Designing a minibinder against the bacterial arginine repressor

The target is the arginine repressor, a bacterial DNA-binding protein that regulates arginine metabolism. The binding site is mostly helical and combines hydrophobic patches with several acidic side chains.

Target sequence: MKNRRHEAILEIITEQPVATQELLITLLGERGIKTTQATLSRDIQQLSLVKQRDENGVYRYSLPAAAAAEKSLFEEAVISVDYAMNTIVLKCRAGMAQGTCAAIDSVEHQGIVGTIAGDDTIFILVRSEADAKKLSKKFRSELFPRR

The binder is an 89-residue, three-helix protein that starts as: MTREERRRAVKALLIQRVADGVSRLEEYRRRGASPEIIAEQEELIERYWNLLEAINANPDASELQLALAEVLIAGLDRRERALARRARR

Computed backbone of the complex, before any changes:
């Protein structure tokens, strides 16, 4: 199935550098996907794959747009983390607070009494200012690792 | 589900979304969709791919980071469905 082959191609090129169709055919074969060079050339065109240098200077197949991705993953959701007394405050981009709060709730965090989310703001109630400071620092390290 | 199992699942989902997004883009081009529809689908592919690269580059992604990636994927899925509705007529 073409979609299954495309998914395998994408999986392979994200796991290791691949610069030739011959290597890609070999790696696909190791996954039980037999293909020809003609078929693979068509797949490369359909997926819009190009060869370009990655961050380490290695030529490899990738999507053209991938070269521009330098933002923190989560800045599309969360703007800042702060606290006041025993309340942690997350500021989110518009419409992101409820989903972000659900993500926080899905992970066990000791000491959270409760949470509430609006459109762009999450309040997290904890039992002390020391707990708020500690958990805020943990959230900052996870959400903004490059800072 | 373990953190590593969750990470693999998020990567697999993103790979599927990129492949499906490319197929949608090909269909839109074949049917002569407007430049706006084409550009929006191209942007969606780019965003799915950027998430995939970010997860792939972070083998130690925390449970929270993975849960938030899932939220971002769901948002992109909603945008892609809305685009598909606009493209149909």
């Amino acid at each position: 199935m073409k979609n299954r082959r495309h998914e395998a191609i994408l999986e392979i090129i994200t796991e290791q550098p691949v610069a030739t169709q011959e290597l890609l055919i070999t790696l696909l074969g190791e996954r039980g996907i037999k293909t020809t060079q003609a078929t693979l050339s068509r797949d490369i065109q359909q997926l819009s794959l190009v060869k370009q240098r990655d961050e380490n200077g290695v030529y490899r197949y990738s999507l053209p747009a991938a070269a521009a991705a330098e933002k923190s993953l989560f800045e599309e959701a969360v703007i800042s983390v702060d606290y006041a007394m025993n309340t942690i405050v997350l500021k989110c981009r518009a419409g992101m607070a409820q989903g972000t709060c659900a993500a926080i709730d899905s992970v066990e965090h000791q000491g959270i009494v409760g949470t509430i989310a609006g459109d762009d703001t999450i309040f997290i109630l904890v039992r002390s200012e020391a707990d708020a400071k500690k958990l805020s620092k943990k959230f900052r390290s996870e959400l903004f690792p490059r800072r | 589900m373990t953190r590593e199992e969750r990470r693999r699942a998020v990567k697999a989902l993103l790979i599927q979304r990129v492949a499906d997004g490319v197929s949608r883009l090909e269909e839109y081009r074949r049917r002569g969709a407007s430049p706006e529809i084409i550009a929006e689908q191209e942007e969606l592919i780019e965003r799915y791919w950027n998430l995939l690269e970010a997860i792939n580059a972070n083998p130690d992604a925390s449970e929270l980071q993975l849960a938030l990636a899932e939220v971002l994927i769901a948002g992109l899925d909603r945008r892609e469905r809305a685009l598909a509705r606009r493209a149909r007529r």

At the outset, binder helix 1 lies along target Glu7, Leu10 and Glu11. Helix 2 reaches target Thr14, Leu63 and Leu73, while helix 3 covers a hydrophobic surface that includes target Phe74, Ile104 and Phe139. All structures and binding changes here are computed predictions, not measurements. Each variant is made from and compared with the baseline, the best design so far.

Replacing binder Val71 with His is predicted to be neutral. Both side chains rest against target Gly99 from helix 3, and the larger ring finds no additional partner.

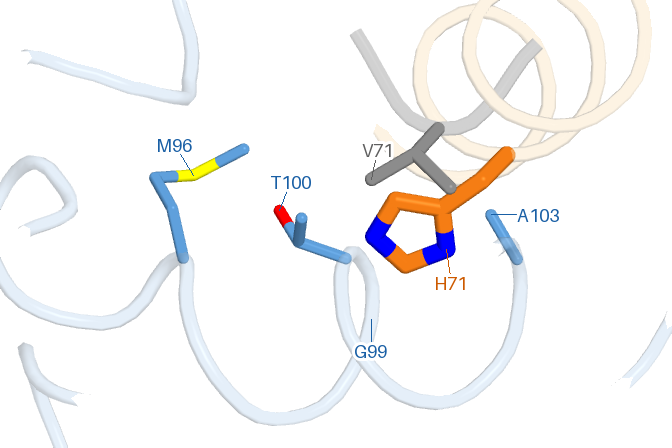
Val71 to His, with the old side chain in gray, the new one in orange, and target Met96, Gly99, Thr100 and Ala103 in blue. Each close-up shows one of several predicted models, with close polar atoms joined by dashes; the text counts only contacts that most of the models share.

Changing binder Val71 to Thr also leaves predicted binding about the same. Threonine resembles valine in shape and keeps the Gly99 contact. This position appears to tolerate some polarity.

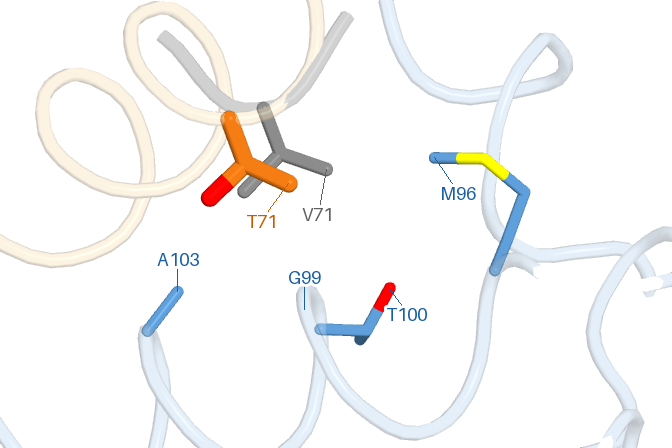
Val71 to Thr, with target Met96, Gly99, Thr100 and Ala103.

Together, binder Leu51 to Phe and Leu64 to Tyr are predicted to impair binding. On helix 2, Phe51 keeps target Leu73 and adds Glu76. On helix 3, Tyr64 adds target Ala103 and Leu143 to Ile104, Phe139 and Glu142. However, binder Ser62 loses its hydrogen bond to Glu142, and helix 1 loses contacts with target Glu7 and Leu10. The larger rings may shift the binder, though neither can be blamed alone.

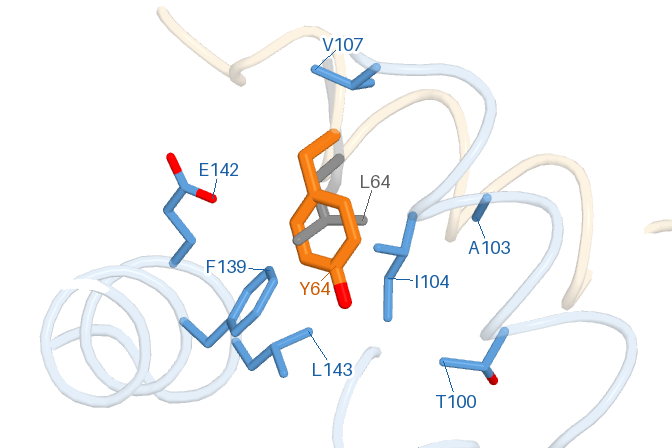
Leu64 to Tyr, with target Ala103, Ile104, Phe139, Glu142 and Leu143.

The binder replacement Asn56 to Arg, on helix 2, is predicted to make little difference. Asparagine donates a hydrogen bond to the backbone of target Thr14. Arginine still touches Thr14 but trades that bond for a salt bridge to target Glu55, while approaching the like charge of target Arg60. The gains and costs plausibly cancel.

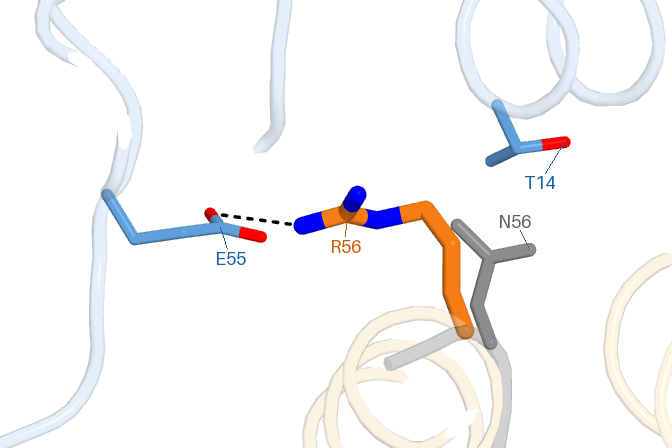
Asn56 to Arg, with target Thr14 and Glu55.

A variant combining binder Ala54 to Ser and Leu68 to Lys is predicted to be strongly deleterious. In the baseline, Ala54 on helix 2 touches target Leu73, and Leu68 on helix 3 sits among target Phe74, Ala77 and Thr100. The variant cannot be placed reliably on the target, so its contacts are unknown. Burying a charge in that largely nonpolar patch is a likely problem, but the serine may contribute.

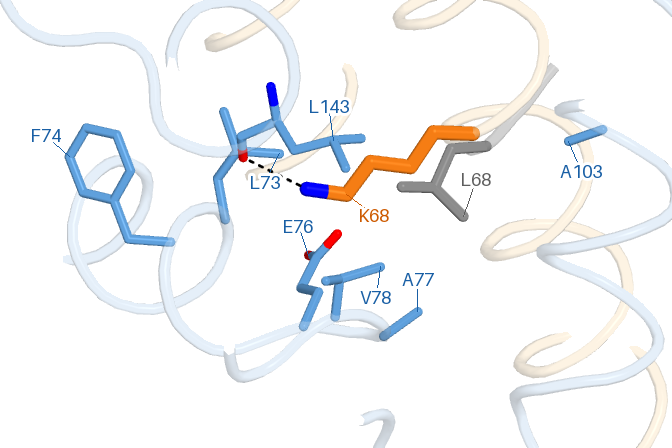
Leu68 to Lys, with target Leu73, Phe74, Glu76 and Ala77.

Pairing binder Leu51 to Ser with Gln65 to Tyr is predicted to be neutral. Serine nearly gives up the contact with target Leu73, which binder Leu72 now reaches. On helix 3, Gln65 touches target Phe74 and bonds to the Glu142 backbone, whereas tyrosine lies against Leu73, Phe74 and Pro145. New nonpolar contacts may make up for those lost.

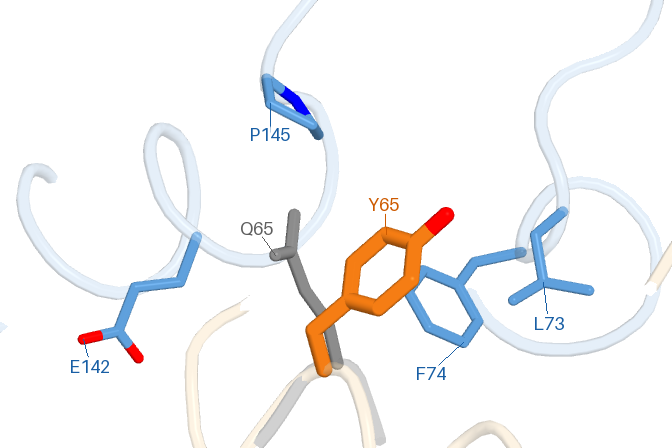
Gln65 to Tyr, with target Leu73, Phe74, Glu142 and Pro145.

On its own, binder Gln65 to Tyr again leaves predicted binding essentially unchanged. The ring meets target Leu73 and Pro145, while binder positions 62, 64 and 65 all lose their interactions with target Glu142. This looks like an even exchange. Comparison with the preceding variant suggests that Leu51 is dispensable, at least alongside Tyr65.

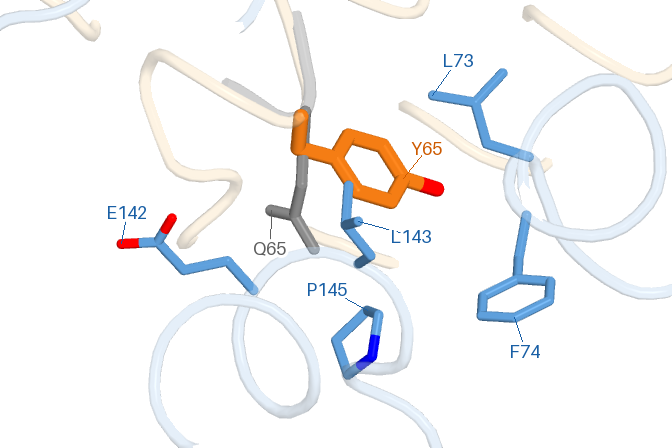
Gln65 to Tyr, with target Leu73, Phe74, Glu142, Leu143 and Pro145.

Binder Glu46 to Leu and Gly75 to Asp together are predicted to improve binding. Neither original residue has a steady target contact. Now Leu46 on helix 2 meets target Leu63, and Asp75 on helix 3 meets target Met96, although helix 1 loses contacts with target Glu7 and Leu10. Leucine is a natural partner for another leucine, and replacing glycine may steady a helix, but the contributions cannot be separated. Both replacements enter the baseline.

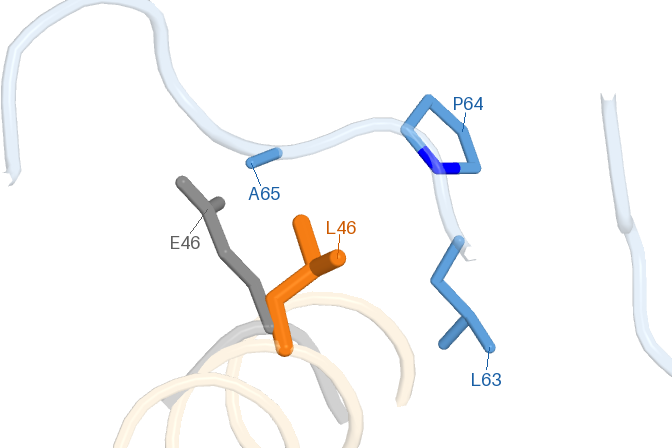
Glu46 to Leu, with target Leu63, Pro64 and Ala65.

For binder Asn56 to Tyr, the predicted effect is neutral. The ring lies against target Thr14 and Glu15 but lacks asparagine's hydrogen bond to the Thr14 backbone. The broader contact may only repay that loss.

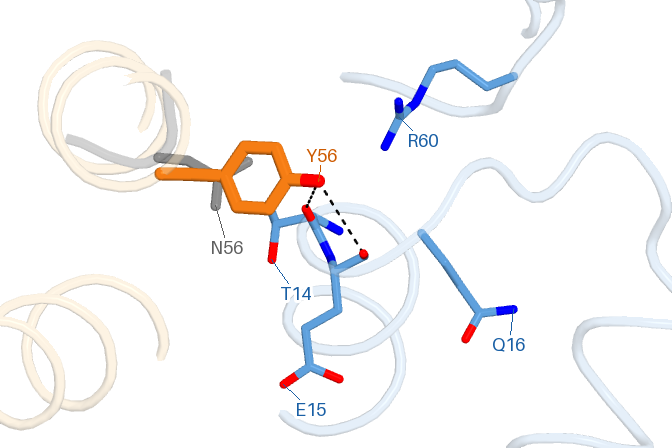
Asn56 to Tyr, with target Thr14, Glu15, Gln16 and Arg60.

Combining binder Ala19 to Thr with Ala69 to Lys is predicted to impair binding severely. On helix 1, Ala19 only grazes target Asn3, His6, Glu7 and Leu10, while threonine presses against Glu7. On helix 3, Ala69 brushes target Phe74, and lysine finds no steady partner. Elsewhere, binder Arg47 loses its salt bridge to target Glu76, and binder Leu51 and Ala54 leave target Leu73. Either replacement, or both, may be unseating helix 2.

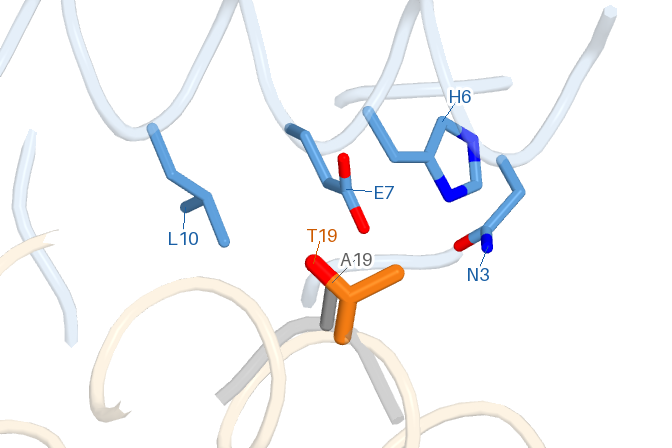
Ala19 to Thr, with target Asn3, His6, Glu7 and Leu10.

With binder Val18 to Gly and Leu51 to Ile, predicted binding stays about level. Glycine gives up valine's contact with target Leu10, which binder Ile15 picks up, and isoleucine keeps the contact with target Leu73. Binder Glu26 gains a hydrogen bond to target Gln46 as binder Asn56 loses its bond to Thr14, so the interface seems to rearrange without net benefit.

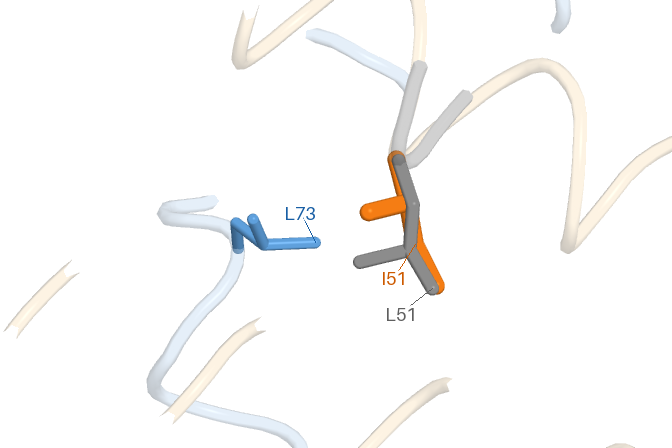
Leu51 to Ile, with target Leu73.

The single binder replacement Leu51 to Glu is predicted to be strongly deleterious. Glutamate still touches target Leu73, so the contacts alone do not explain the result. Since serine is tolerated here alongside Tyr65, charge is a likelier cause than lost hydrophobic surface. A carboxylate would be poorly suited to lying against leucine near the target's acidic Glu76.

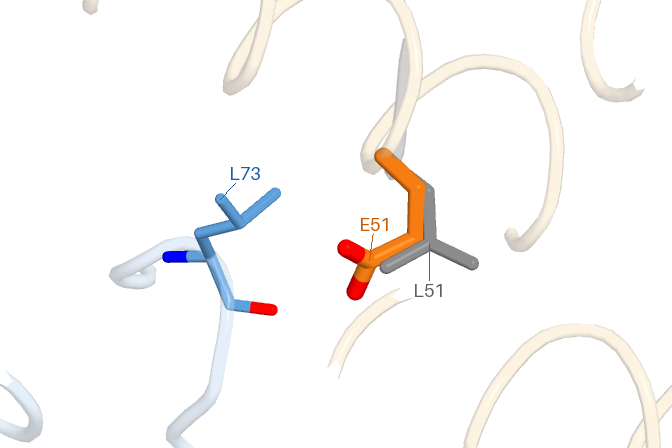
Leu51 to Glu, with target Leu73.

Changing binder Leu51 to Met is predicted to be neutral. Methionine preserves the contact with target Leu73 and is likewise uncharged, which fits a position more sensitive to charge than to exact shape.

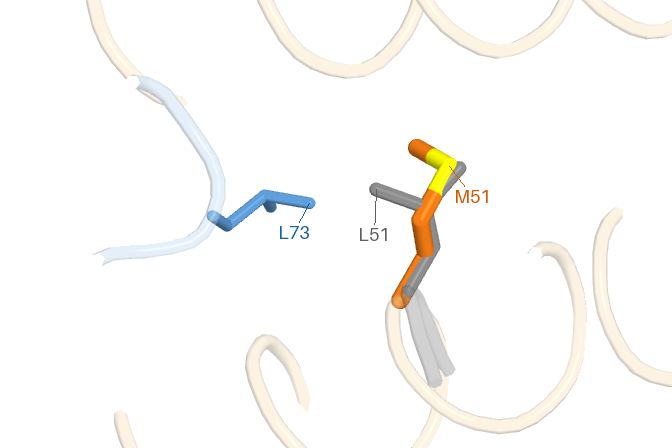
Leu51 to Met, with target Leu73.

Binder Ala19 to Gln is predicted to impair binding. In place of alanine's glancing contacts, glutamine forms a hydrogen bond to the backbone of target Asn3. Changes elsewhere also look favorable, including relief of the close approach between binder Asp20 and target Glu7, so the contacts do not account for the loss. One possibility is that this spot against the target's first helix suits a small side chain.

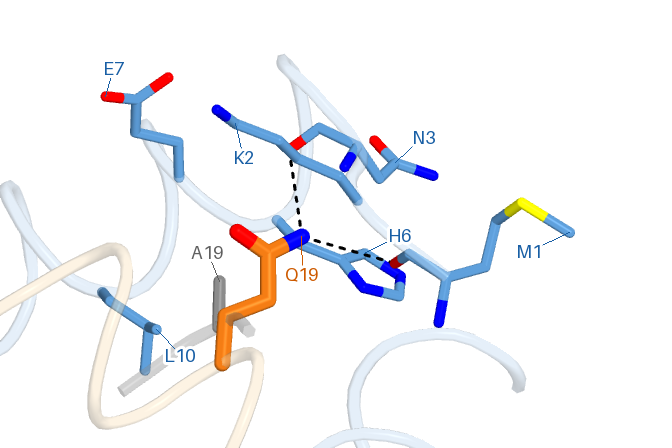
Ala19 to Gln, with target Asn3, His6, Glu7 and Leu10.

Little change in binding is predicted for binder Ala54 to Leu. Leucine keeps target Leu73 and extends to Phe74, and binder Asn50 also reaches Leu73. There seems to be room for a larger side chain, but no evident reward for it.

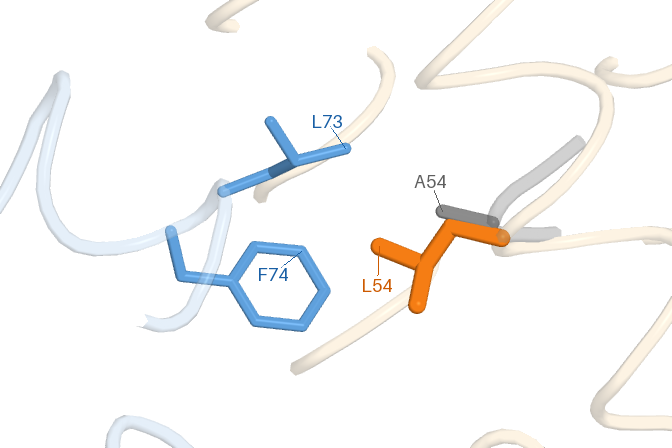
Ala54 to Leu, with target Leu73 and Phe74.

Binder Ala54 to Ile is also predicted to be neutral. Like alanine, isoleucine touches target Leu73, while binder Gln65 loses some contact with target Glu142. Position 54 apparently accepts aliphatic residues of different sizes.

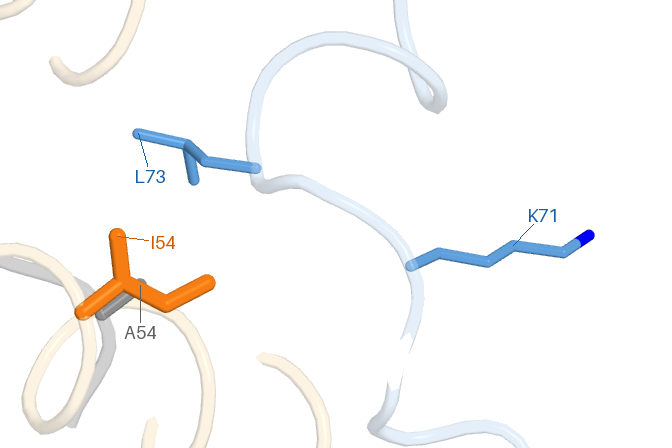
Ala54 to Ile, with target Lys71 and Leu73.

Shortening binder Leu68 to Val has no appreciable predicted effect. Valine retains target Phe74 but no longer reaches Thr100, while binder Leu64 gains target Leu143. A smaller side chain seems sufficient here when it remains hydrophobic.

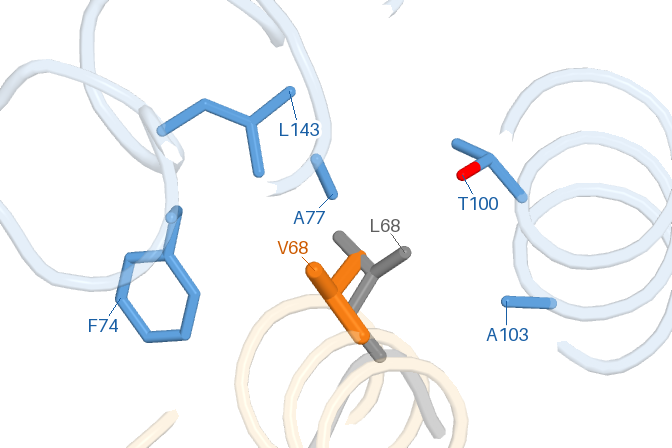
Leu68 to Val, with target Phe74, Ala77, Thr100, Ala103 and Leu143.

The binder replacement Asn56 to His is predicted to be beneficial, and it joins the baseline. Like asparagine, histidine touches target Thr14 and bonds to its backbone, a bond that arginine and tyrosine both lose. The unchanged contacts do not explain the gain, though a compact ring may fit more closely while still donating the hydrogen bond.

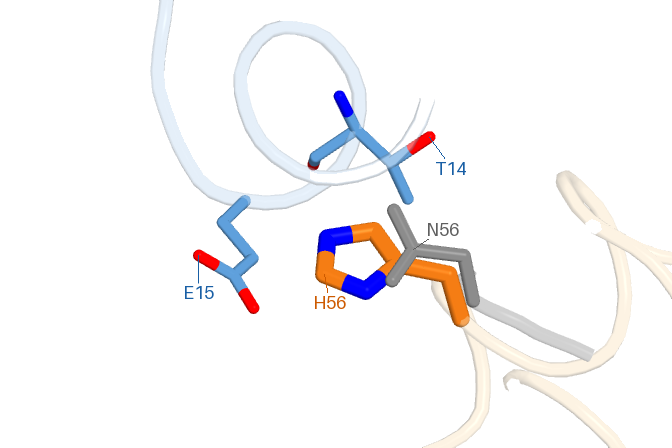
Asn56 to His, with target Thr14 and Glu15.

Changing binder Glu53 to Gln, on helix 2, is predicted to improve binding, and it is carried forward. Glutamate only skims target Ser62, whereas glutamine forms a hydrogen bond to target Thr14. Target Glu15 also gains a salt bridge with binder Lys11 and a contact with binder His56. The amide is similar in size to the carboxylate but is uncharged and can donate hydrogen bonds, which probably suits this acidic neighborhood.

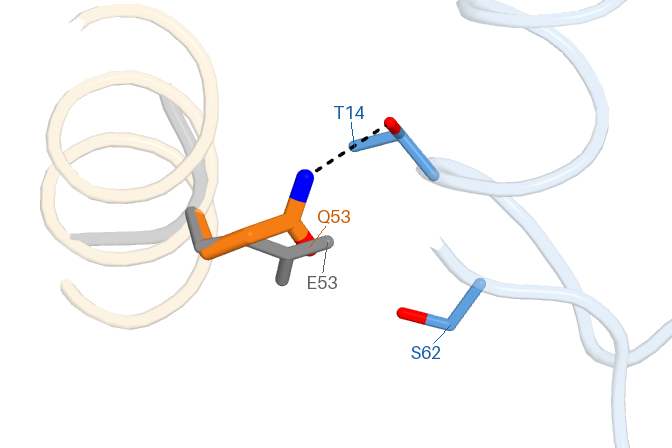
Glu53 to Gln, with target Thr14 and Ser62.

The best design overall carries Glu46 to Leu, Glu53 to Gln, Asn56 to His and Gly75 to Asp. It is predicted to bind far better than the starting design, and its interface is modelled with confidence.

Final sequence: MTREERRRAVKALLIQRVADGVSRLEEYRRRGASPEIIAEQEELILRYWNLLQAIHANPDASELQLALAEVLIADLDRRERALARRARR

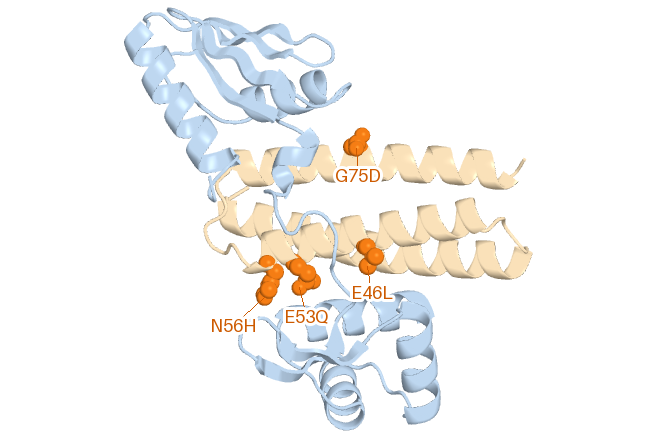
The whole final complex, with the target in pale blue, the binder in pale orange and the side chains that differ from the start as orange spheres.

Against this target, the predictions favor hydrophobic contacts bordered by well-placed polar groups. Binder Trp49 covers target Leu10 and Leu63, binder Leu51 and Ala54 cover Leu73, and binder Leu64 and Leu68 cover the surface around Phe74, Ile104 and Phe139. Binder Leu46 and Asp75, favored as a pair, add contacts with target Leu63 and Met96. Around target Thr14, the preference is for hydrogen-bonding side chains, glutamine at binder position 53 and histidine at 56. Binder Lys11 and Arg47 supply positive partners for target Glu15 and Glu76.

The predictions also favor keeping binder position 19 small, position 51 free of negative charge and position 68 hydrophobic. Lysine at 68 or 69 and aromatic rings at 51 and 64 call for caution, although each appears only in a double replacement. Extra contact alone, as with leucine at 54, brings no assured gain in predicted binding.